# Shaping a minibinder against a bacterial glyoxalase

Target, a bacterial glyoxalase or possibly one domain of it: MRIGFVRVFVSDFKKSIEFYTRTLGMELDYTDGCYWAQFKSGDDVSLAIESCEPARMEEGSKLVGRFVGVTLLVEDISKTYTQLCDKQVEFTGPPEKQSWGGTLAHFKDPSGNVLTIMESKS

Starting design, a 70-residue minibinder: GLDLRELADYKGYDLVIARWYDDDDPDFNYYVLVKFDDNGKPSVIMLSDDKDEIIEEAKNYGDVDIKIID

Predicted starting complex, target first:
Amino acid sequence: MRIGFVRVFVSDFKKSIEFYTRTLGMELDYTDGCYWAQFKSGDDVSLAIESCEPARMEEGSKLVGRFVGVTLLVEDISKTYTQLCDKQVEFTGPPEKQSWGGTLAHFKDPSGNVLTIMESKS
Amino acid sequence: GLDLRELADYKGYDLVIARWYDDDDPDFNYYVLVKFDDNGKPSVIMLSDDKDEIIEEAKNYGDVDIKIID
Repeated sequence: MRIGFVRVFVSDFKKSIEFYTRTLGMELDYTDGCYWAQFKSGDDVSLAIESCEPARMEEGSKLVGRFVGVTLLVEDISKTYTQLCDKQVEFTGPPEKQSWGGTLAHFKDPSGNVLTIMESKS
Repeated sequence: GLDLRELADYKGYDLVIARWYDDDDPDFNYYVLVKFDDNGKPSVIMLSDDKDEIIEEAKNYGDVDIKIID
């Protein structure tokens, strides 16, 4: 058994596709219809966005707009933060160094899901 | 719709331009620029609702073989 995907649930699939590909620059690896998209993440676990289909949609969907626990590694967090802010990405705050040594910032996707960037020098 | 795995027949080209659309949602209509890895697996390197933006990006790859799928 191994982890195959991390699923991020979205309320507007079209806006989300534009965000994850054009704004975040993620490479689209696989699609299924207009409700599933997987993004390339090296040799590791894929990040996927999934639309709340009508059959799975609840009024005020409980799966959307959460802290999703996804951390994206970046080479230069100050540069990435500035570039994403210039593209109107909403961050909950600027990059902050943590007591354990890592530097993090959190941002929202168009559905209100919260993701994290962390500096990781190669 | 679009299934990137169906593009494997075009792996002889350097780049492929294809459409990603939904017959039930006319606002969901994109053009994708696709490349292939050493195993012939396709991946999208650019997505836009503007076909000319995709064609312009493809030209930045220089003298390459491009397939446009309508």

The site on the target includes a helical stretch from Phe13 to Arg22, a loop carrying Met26 and Glu27, a strand from Leu28 to Thr31, and a further loop with Gly33 and Cys34. It mixes nonpolar side chains with charges of both signs. All structures here were computed, and every gain, loss or neutral effect is a calculated estimate rather than a measurement.

Each step changed the binder and was compared with the best design so far. At first this was the starting design, which could not be placed reliably on the target.

## The binder's strands and first helix

Step 1 changed lysine 41 to phenylalanine and leucine 47 to asparagine, and the predicted effect was negative. Both changes lay in the binder's third strand, where one removed a charge and the other made a nonpolar side chain polar. With neither design settling into a dependable pose, no contact explained the loss.

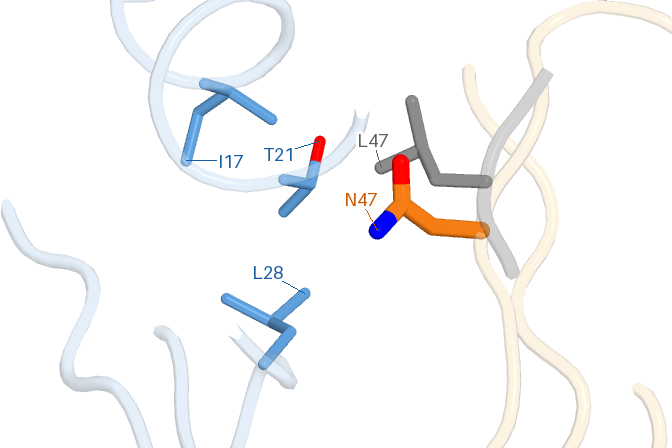
Leucine 47 to asparagine with target Ile17, Thr21 and Leu28; in close-ups the old side chain is gray, the new one orange and the target's residues blue. Here and below, any dashes link polar atoms that lie close in one sampled model; only those that persist from model to model count as bonds in the text.

In step 2, tryptophan 20 to tyrosine was paired with tyrosine 30 to leucine, and computed binding went down. The first strand received a smaller ring and the second lost one. Less aromatic surface may have meant poorer packing, but the pose remained uncertain.

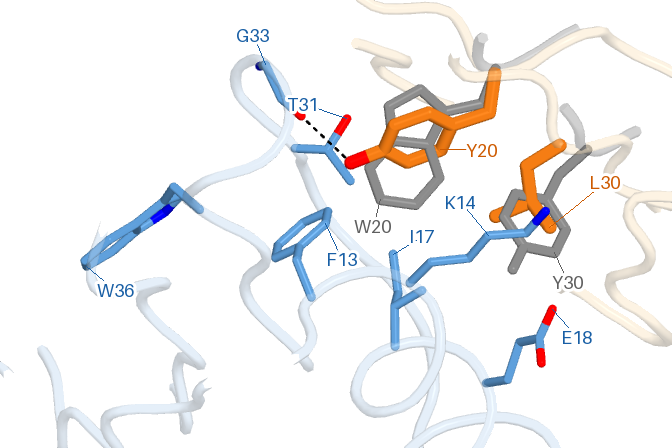
Tryptophan 20 to tyrosine and tyrosine 30 to leucine, with target residues including Phe13, Lys14, Ile17 and Glu18.

Step 3, arginine 5 to glutamate with phenylalanine 28 to alanine, was predicted to be damaging. It reversed a charge in the first helix and removed a ring from the second strand. Without a reliable pose, neither change could be singled out.

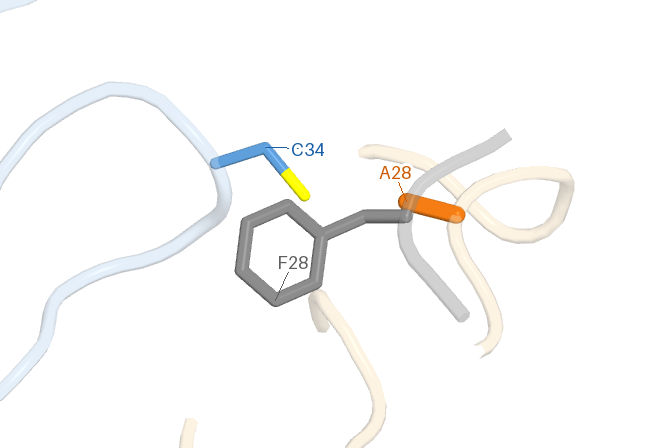
Phenylalanine 28 to alanine with target Cys34, the old binder superimposed on the new pose.

Step 4 changed phenylalanine 28 to isoleucine and valine 44 to serine, and predicted binding stayed about level. This variant did adopt a defined pose. Binder Ile28 lay against target Phe13 and Cys34, a suitable setting for a nonpolar side chain. In the third strand, Ser44 touched target Leu28 and hydrogen-bonded to its backbone. These contacts brought no clear advantage, and the starting design was kept.

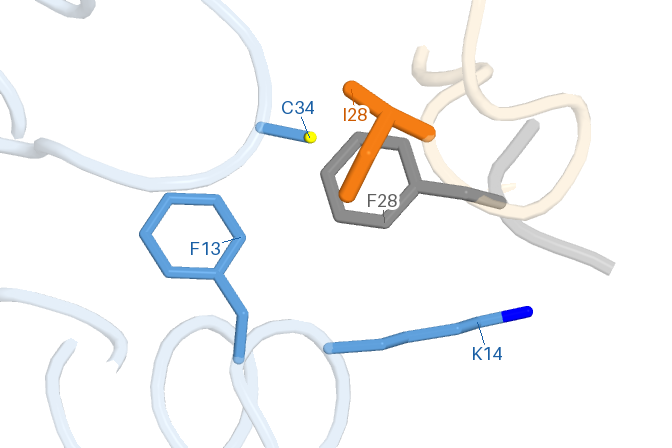
Phenylalanine 28 to isoleucine with target Phe13, Lys14 and Cys34.

With tyrosine 30 to serine in step 5, the modelled interaction got weaker. Serine kept a hydroxyl group but lacked the ring and its reach. No pose was dependable, yet this single change suggested that a hydroxyl alone was not enough at this second-strand position.

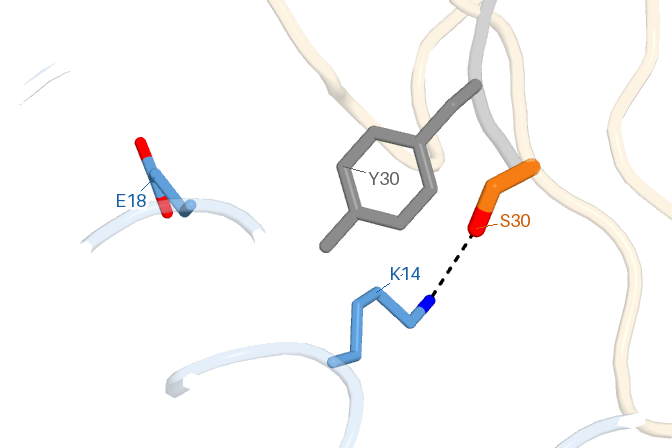
Tyrosine 30 to serine with target Lys14 and Glu18.

Step 6, arginine 5 to leucine with aspartate 22 to phenylalanine, was predicted to be tolerated. A defined pose emerged in which Phe22, on the binder's first strand, rested on target Gly33 and Cys34. Glycine, having no side chain, can leave room for a ring to approach. Binder Leu5 made no lasting contact, and the pair was not retained.

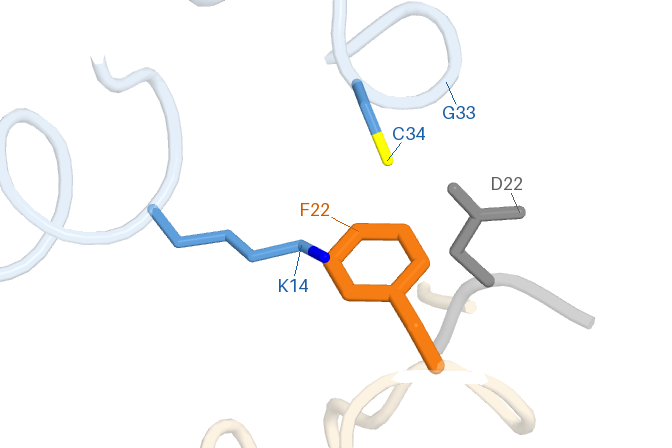
Aspartate 22 to phenylalanine with target Lys14, Gly33 and Cys34.

## The binder's loops and neighboring positions

Step 7 combined aspartate 27 to glutamate with isoleucine 45 to asparagine, and computed binding was essentially unchanged. The loop residue kept its charge while growing longer, and the third-strand residue became polar. The placement stayed unresolved, and the starting design remained the reference.

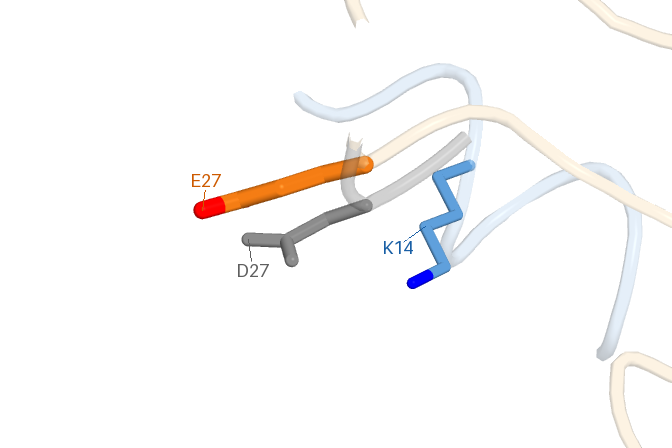
Aspartate 27 to glutamate with target Lys14.

After valine 44 to arginine and aspartate 49 to tyrosine in step 8, predicted binding was weaker. The third strand gained a long, positive side chain and the following loop exchanged an acid for a ring. There were no trustworthy contacts to show which mattered.

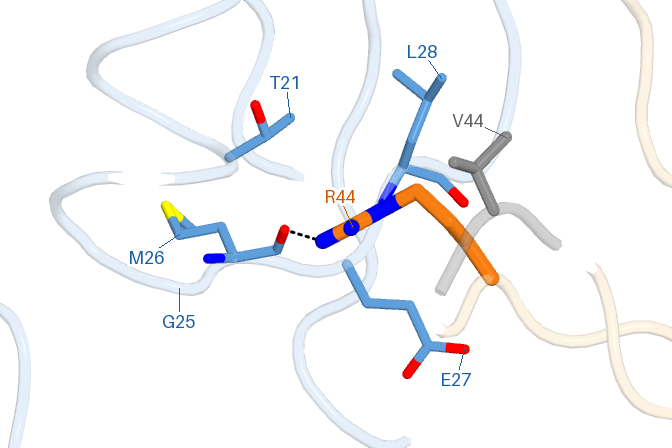
Valine 44 to arginine with target residues including Thr21, Met26, Glu27 and Leu28.

Step 9 changed leucine 2 to phenylalanine and tyrosine 30 to lysine, with a negative predicted effect. The pose was again uncertain. Every replacement of the binder's Tyr30 up to this point had removed its ring and accompanied a loss, although here the change in the N-terminal loop could also have contributed.

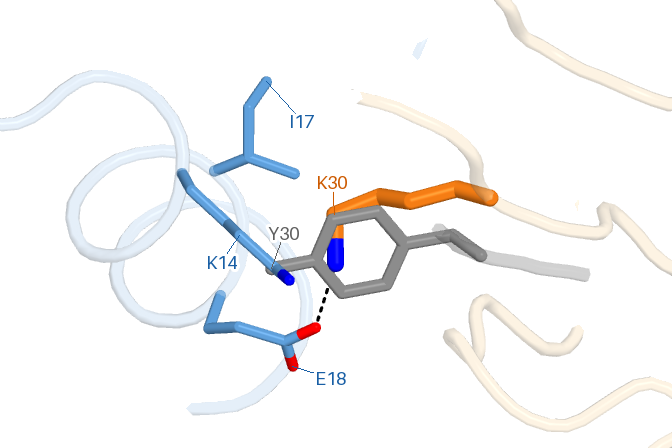
Tyrosine 30 to lysine with target Lys14, Ile17 and Glu18.

In step 10, arginine 5 to leucine was joined by proline 42 to alanine, and computed binding fell. Leu5 had been tolerated in step 6, casting some suspicion on the loss of the rigid proline from the third strand. That comparison was indirect, however, and no reliable pose supported it.

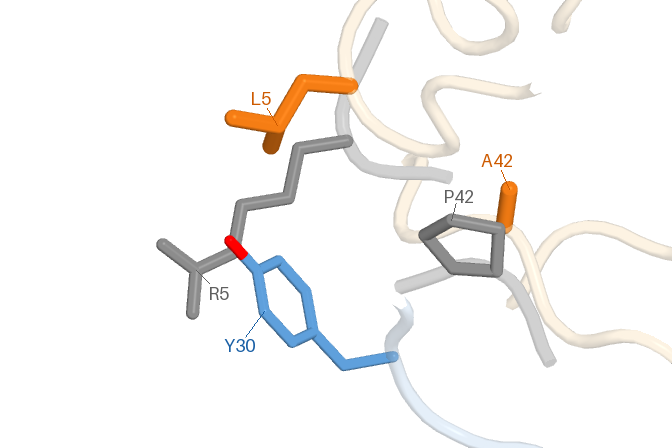
Arginine 5 to leucine and proline 42 to alanine, with target Tyr30.

Step 11, leucine 47 to alanine, had a neutral predicted effect and was not carried forward. Shortening this third-strand side chain left the binder without a settled position, so the result said little about what leucine might offer in a well-formed interface.

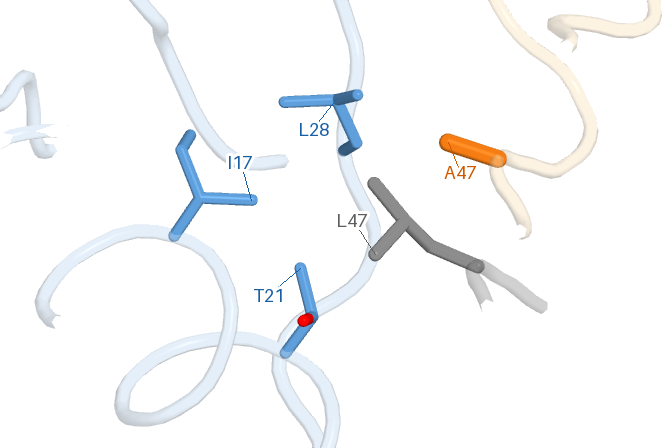
Leucine 47 to alanine with target Ile17, Thr21 and Leu28.

Leucine 4 to glutamate, in step 12, was predicted to be damaging. It put a charge at a nonpolar position in the first helix. Glutamate is costly to shield from water, which offered a possible reason, though the uncertain pose could not confirm it.

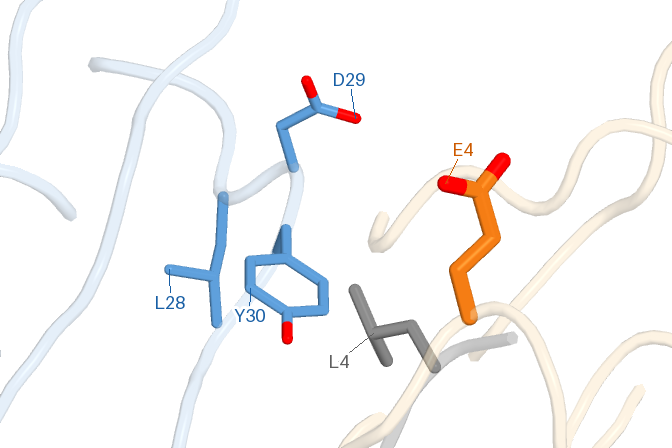
Leucine 4 to glutamate with target Leu28, Asp29 and Tyr30.

Step 13 changed phenylalanine 28 to arginine, and the modelled interaction weakened. No dependable pose appeared. Taken with the alanine and isoleucine variants, this suggested that binder position 28 preferred a sizeable nonpolar side chain.

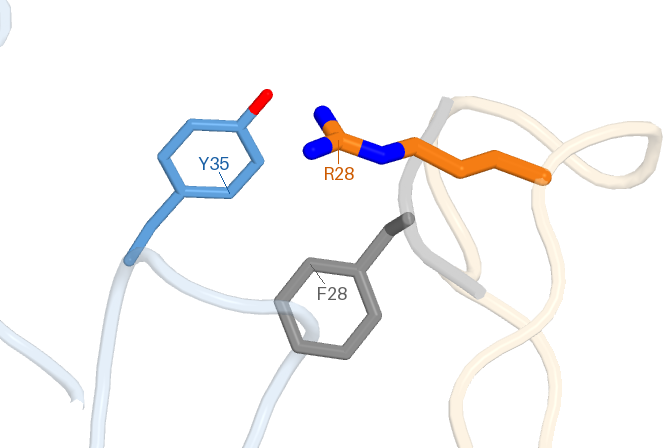
Phenylalanine 28 to arginine with target Tyr35, the old binder superimposed on the new pose.

## Facing target Arg22 and Glu27

In step 14, methionine 46 became aspartate, and predicted binding was far stronger. The binder now took up a defined pose, with Asp46 in its third strand forming a salt bridge to target Arg22. A carboxylate complements the positive guanidinium group of arginine in a way that methionine cannot, and this pairing probably helped fix the binder in place. As the only change, Asp46 could be credited with the gain, and the variant became the best design so far.

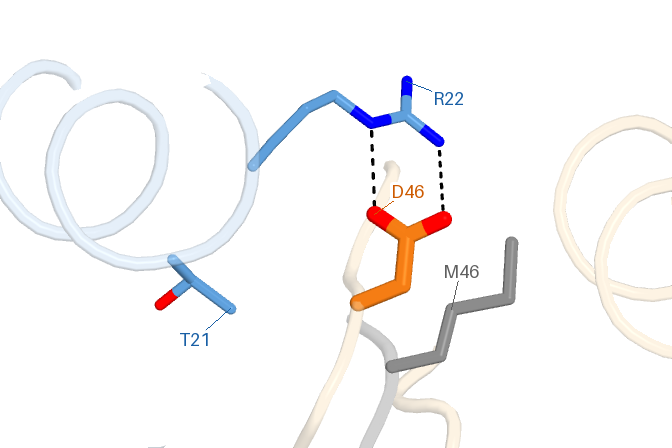
Methionine 46 to aspartate with target Thr21 and Arg22.

Step 15, lysine 35 to arginine, left computed binding about where it was. In the binder's second strand, Lys35 had formed a salt bridge with target Glu27. Arginine preserved it but also came close to the like charge of target Lys40, which may have offset any benefit. Lysine was kept.

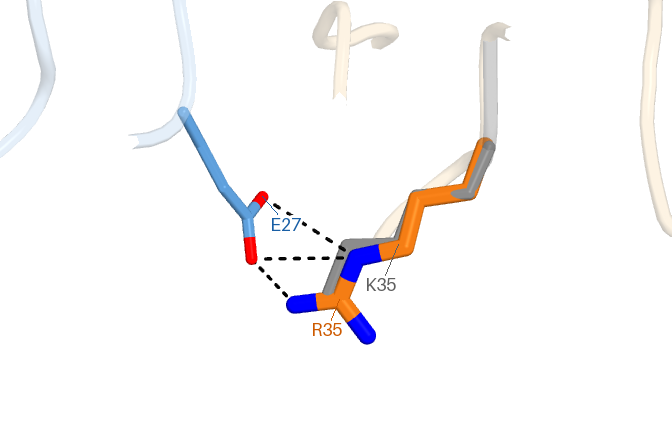
Lysine 35 to arginine with target Glu27.

## Along the target's helix and strand

Step 16 paired tyrosine 30 to histidine with aspartate 49 to glutamate, and the predicted effect was positive. Binder Tyr30 had lain against target Lys14, Ile17 and Glu18 and hydrogen-bonded to Glu18. Histidine preserved all of this, being, unlike leucine, serine or lysine, an aromatic ring able to donate a hydrogen bond.

In the loop, Asp49 had made no persistent contact, whereas the longer Glu49 reached target Lys14 to form a salt bridge, despite lying near the like-charged Glu18. That bridge was a plausible source of the gain, but the changes were not tested separately. Both were carried forward.

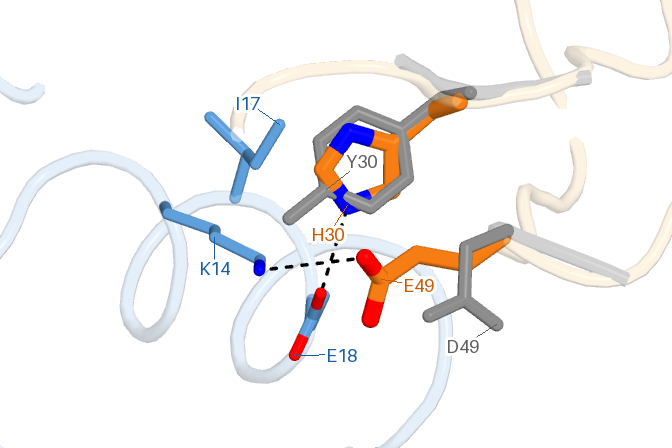
Tyrosine 30 to histidine and aspartate 49 to glutamate, with target Lys14, Ile17 and Glu18.

Step 17, leucine 4 to phenylalanine with isoleucine 45 to leucine, was predicted to be tolerated. Binder Leu4 had touched target Leu28 and Asp29, and the larger ring extended that contact to target Tyr30. Binder Leu45 rested against target Glu27 just as isoleucine had. The broader contact gave no net advantage, and neither change was kept.

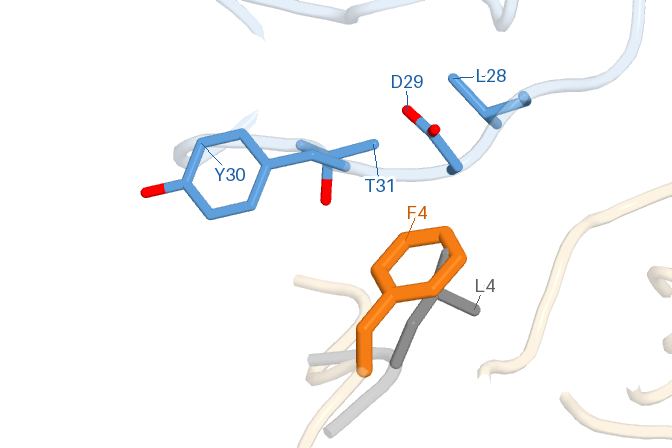
Leucine 4 to phenylalanine with target Leu28, Asp29, Tyr30 and Thr31.

In step 18, aspartate 27 and glutamate 53 were both changed to tryptophan, and computed binding dropped sharply. The binder's loop residue Asp27 had made a backbone hydrogen bond with target Lys14, and Glu53, in its second helix, had formed another salt bridge with target Arg22. With the tryptophans, the pose was no longer reliable. Lost charge pairing and added bulk were both plausible causes, and the variant was set aside.

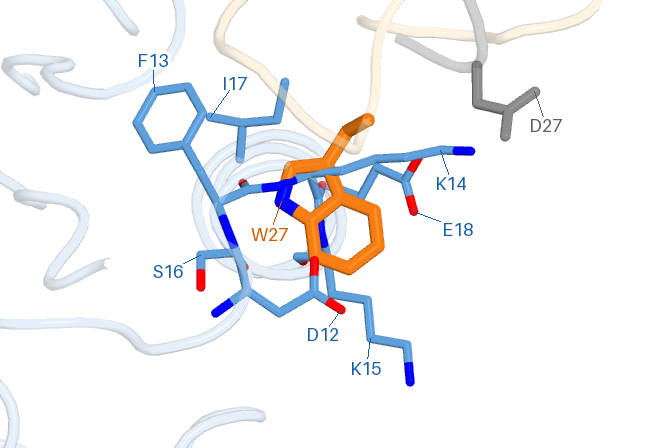
Aspartate 27 to tryptophan with target residues Asp12 to Glu18, the variant superimposed on the earlier design's pose.

Step 19 combined leucine 4 to phenylalanine with aspartate 22 to glutamate, and the modelled interaction got stronger. Binder Phe4 again added target Tyr30 to its contacts with Leu28 and Asp29. Binder Asp22 had touched only target Cys34, while the longer Glu22 covered Gly33 as well. Elsewhere, binder His30 lost its contact with target Ile17, and binder Ser43 its contact with target Asp29. The wider packing may have outweighed these losses, but neither change was tested alone. Both were retained.

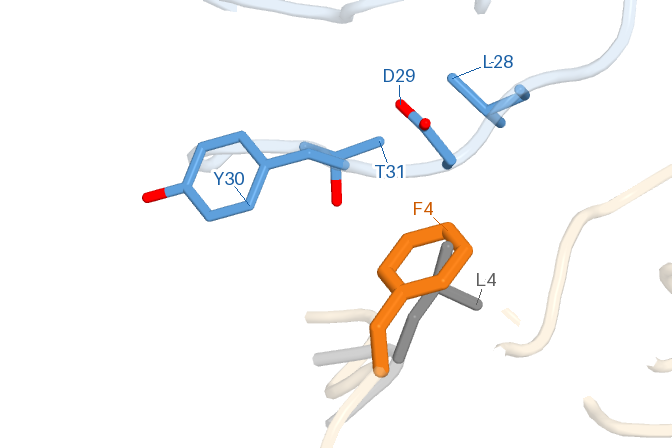
Leucine 4 to phenylalanine with target Leu28, Asp29, Tyr30 and Thr31.

## The whole interface

The design from step 19 was the best overall. It carried Phe4, Glu22, His30, Asp46 and Glu49, had a confidently modelled interface, and was predicted to bind far more strongly than the start.

Final design: GLDFRELADYKGYDLVIARWYEDDDPDFNHYVLVKFDDNGKPSVIDLSEDKDEIIEEAKNYGDVDIKIID

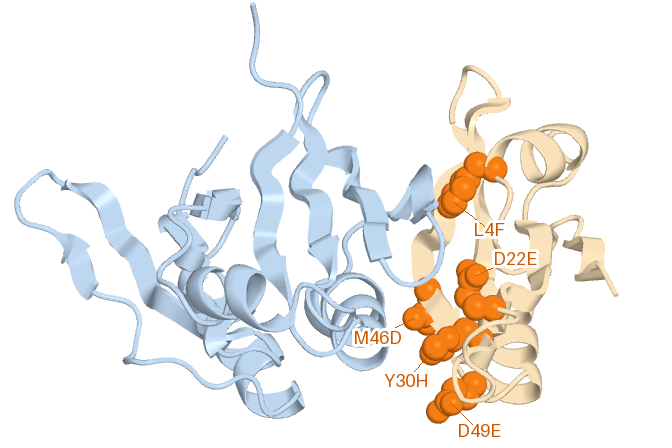
The final complex, with the target in pale blue, the binder in pale orange and the side chains that differ from the start as orange spheres.

For this target, the predictions favored acidic side chains facing the positive charges of its helix. The clearest case was aspartate at binder position 46, which shared target Arg22 with binder Glu53, while binder Glu49 paired with target Lys14. Opposite target Glu27, position 35 accepted lysine or arginine, and binder Ser43 added a hydrogen bond. Position 30 appeared to need an aromatic hydrogen-bond donor, histidine or tyrosine, for target Glu18.

Between the charges, the models favored substantial nonpolar side chains. Binder Trp20 covered target Phe13, Ile17, Leu28 and Thr31; binder Phe28 met target Phe13, Lys14 and Cys34; and binder Leu47 lay on target Ile17, Glu18 and Thr21. Binder Phe4 rested along the target's strand, where binder Val44 made a backbone-to-backbone hydrogen bond with Leu28, and binder Glu22 reached target Gly33 and Cys34.

The predictions argued against glutamate at binder position 4, arginine at 28, removal of the ring at 30, and replacing the acids at 27 and 53 together with tryptophan.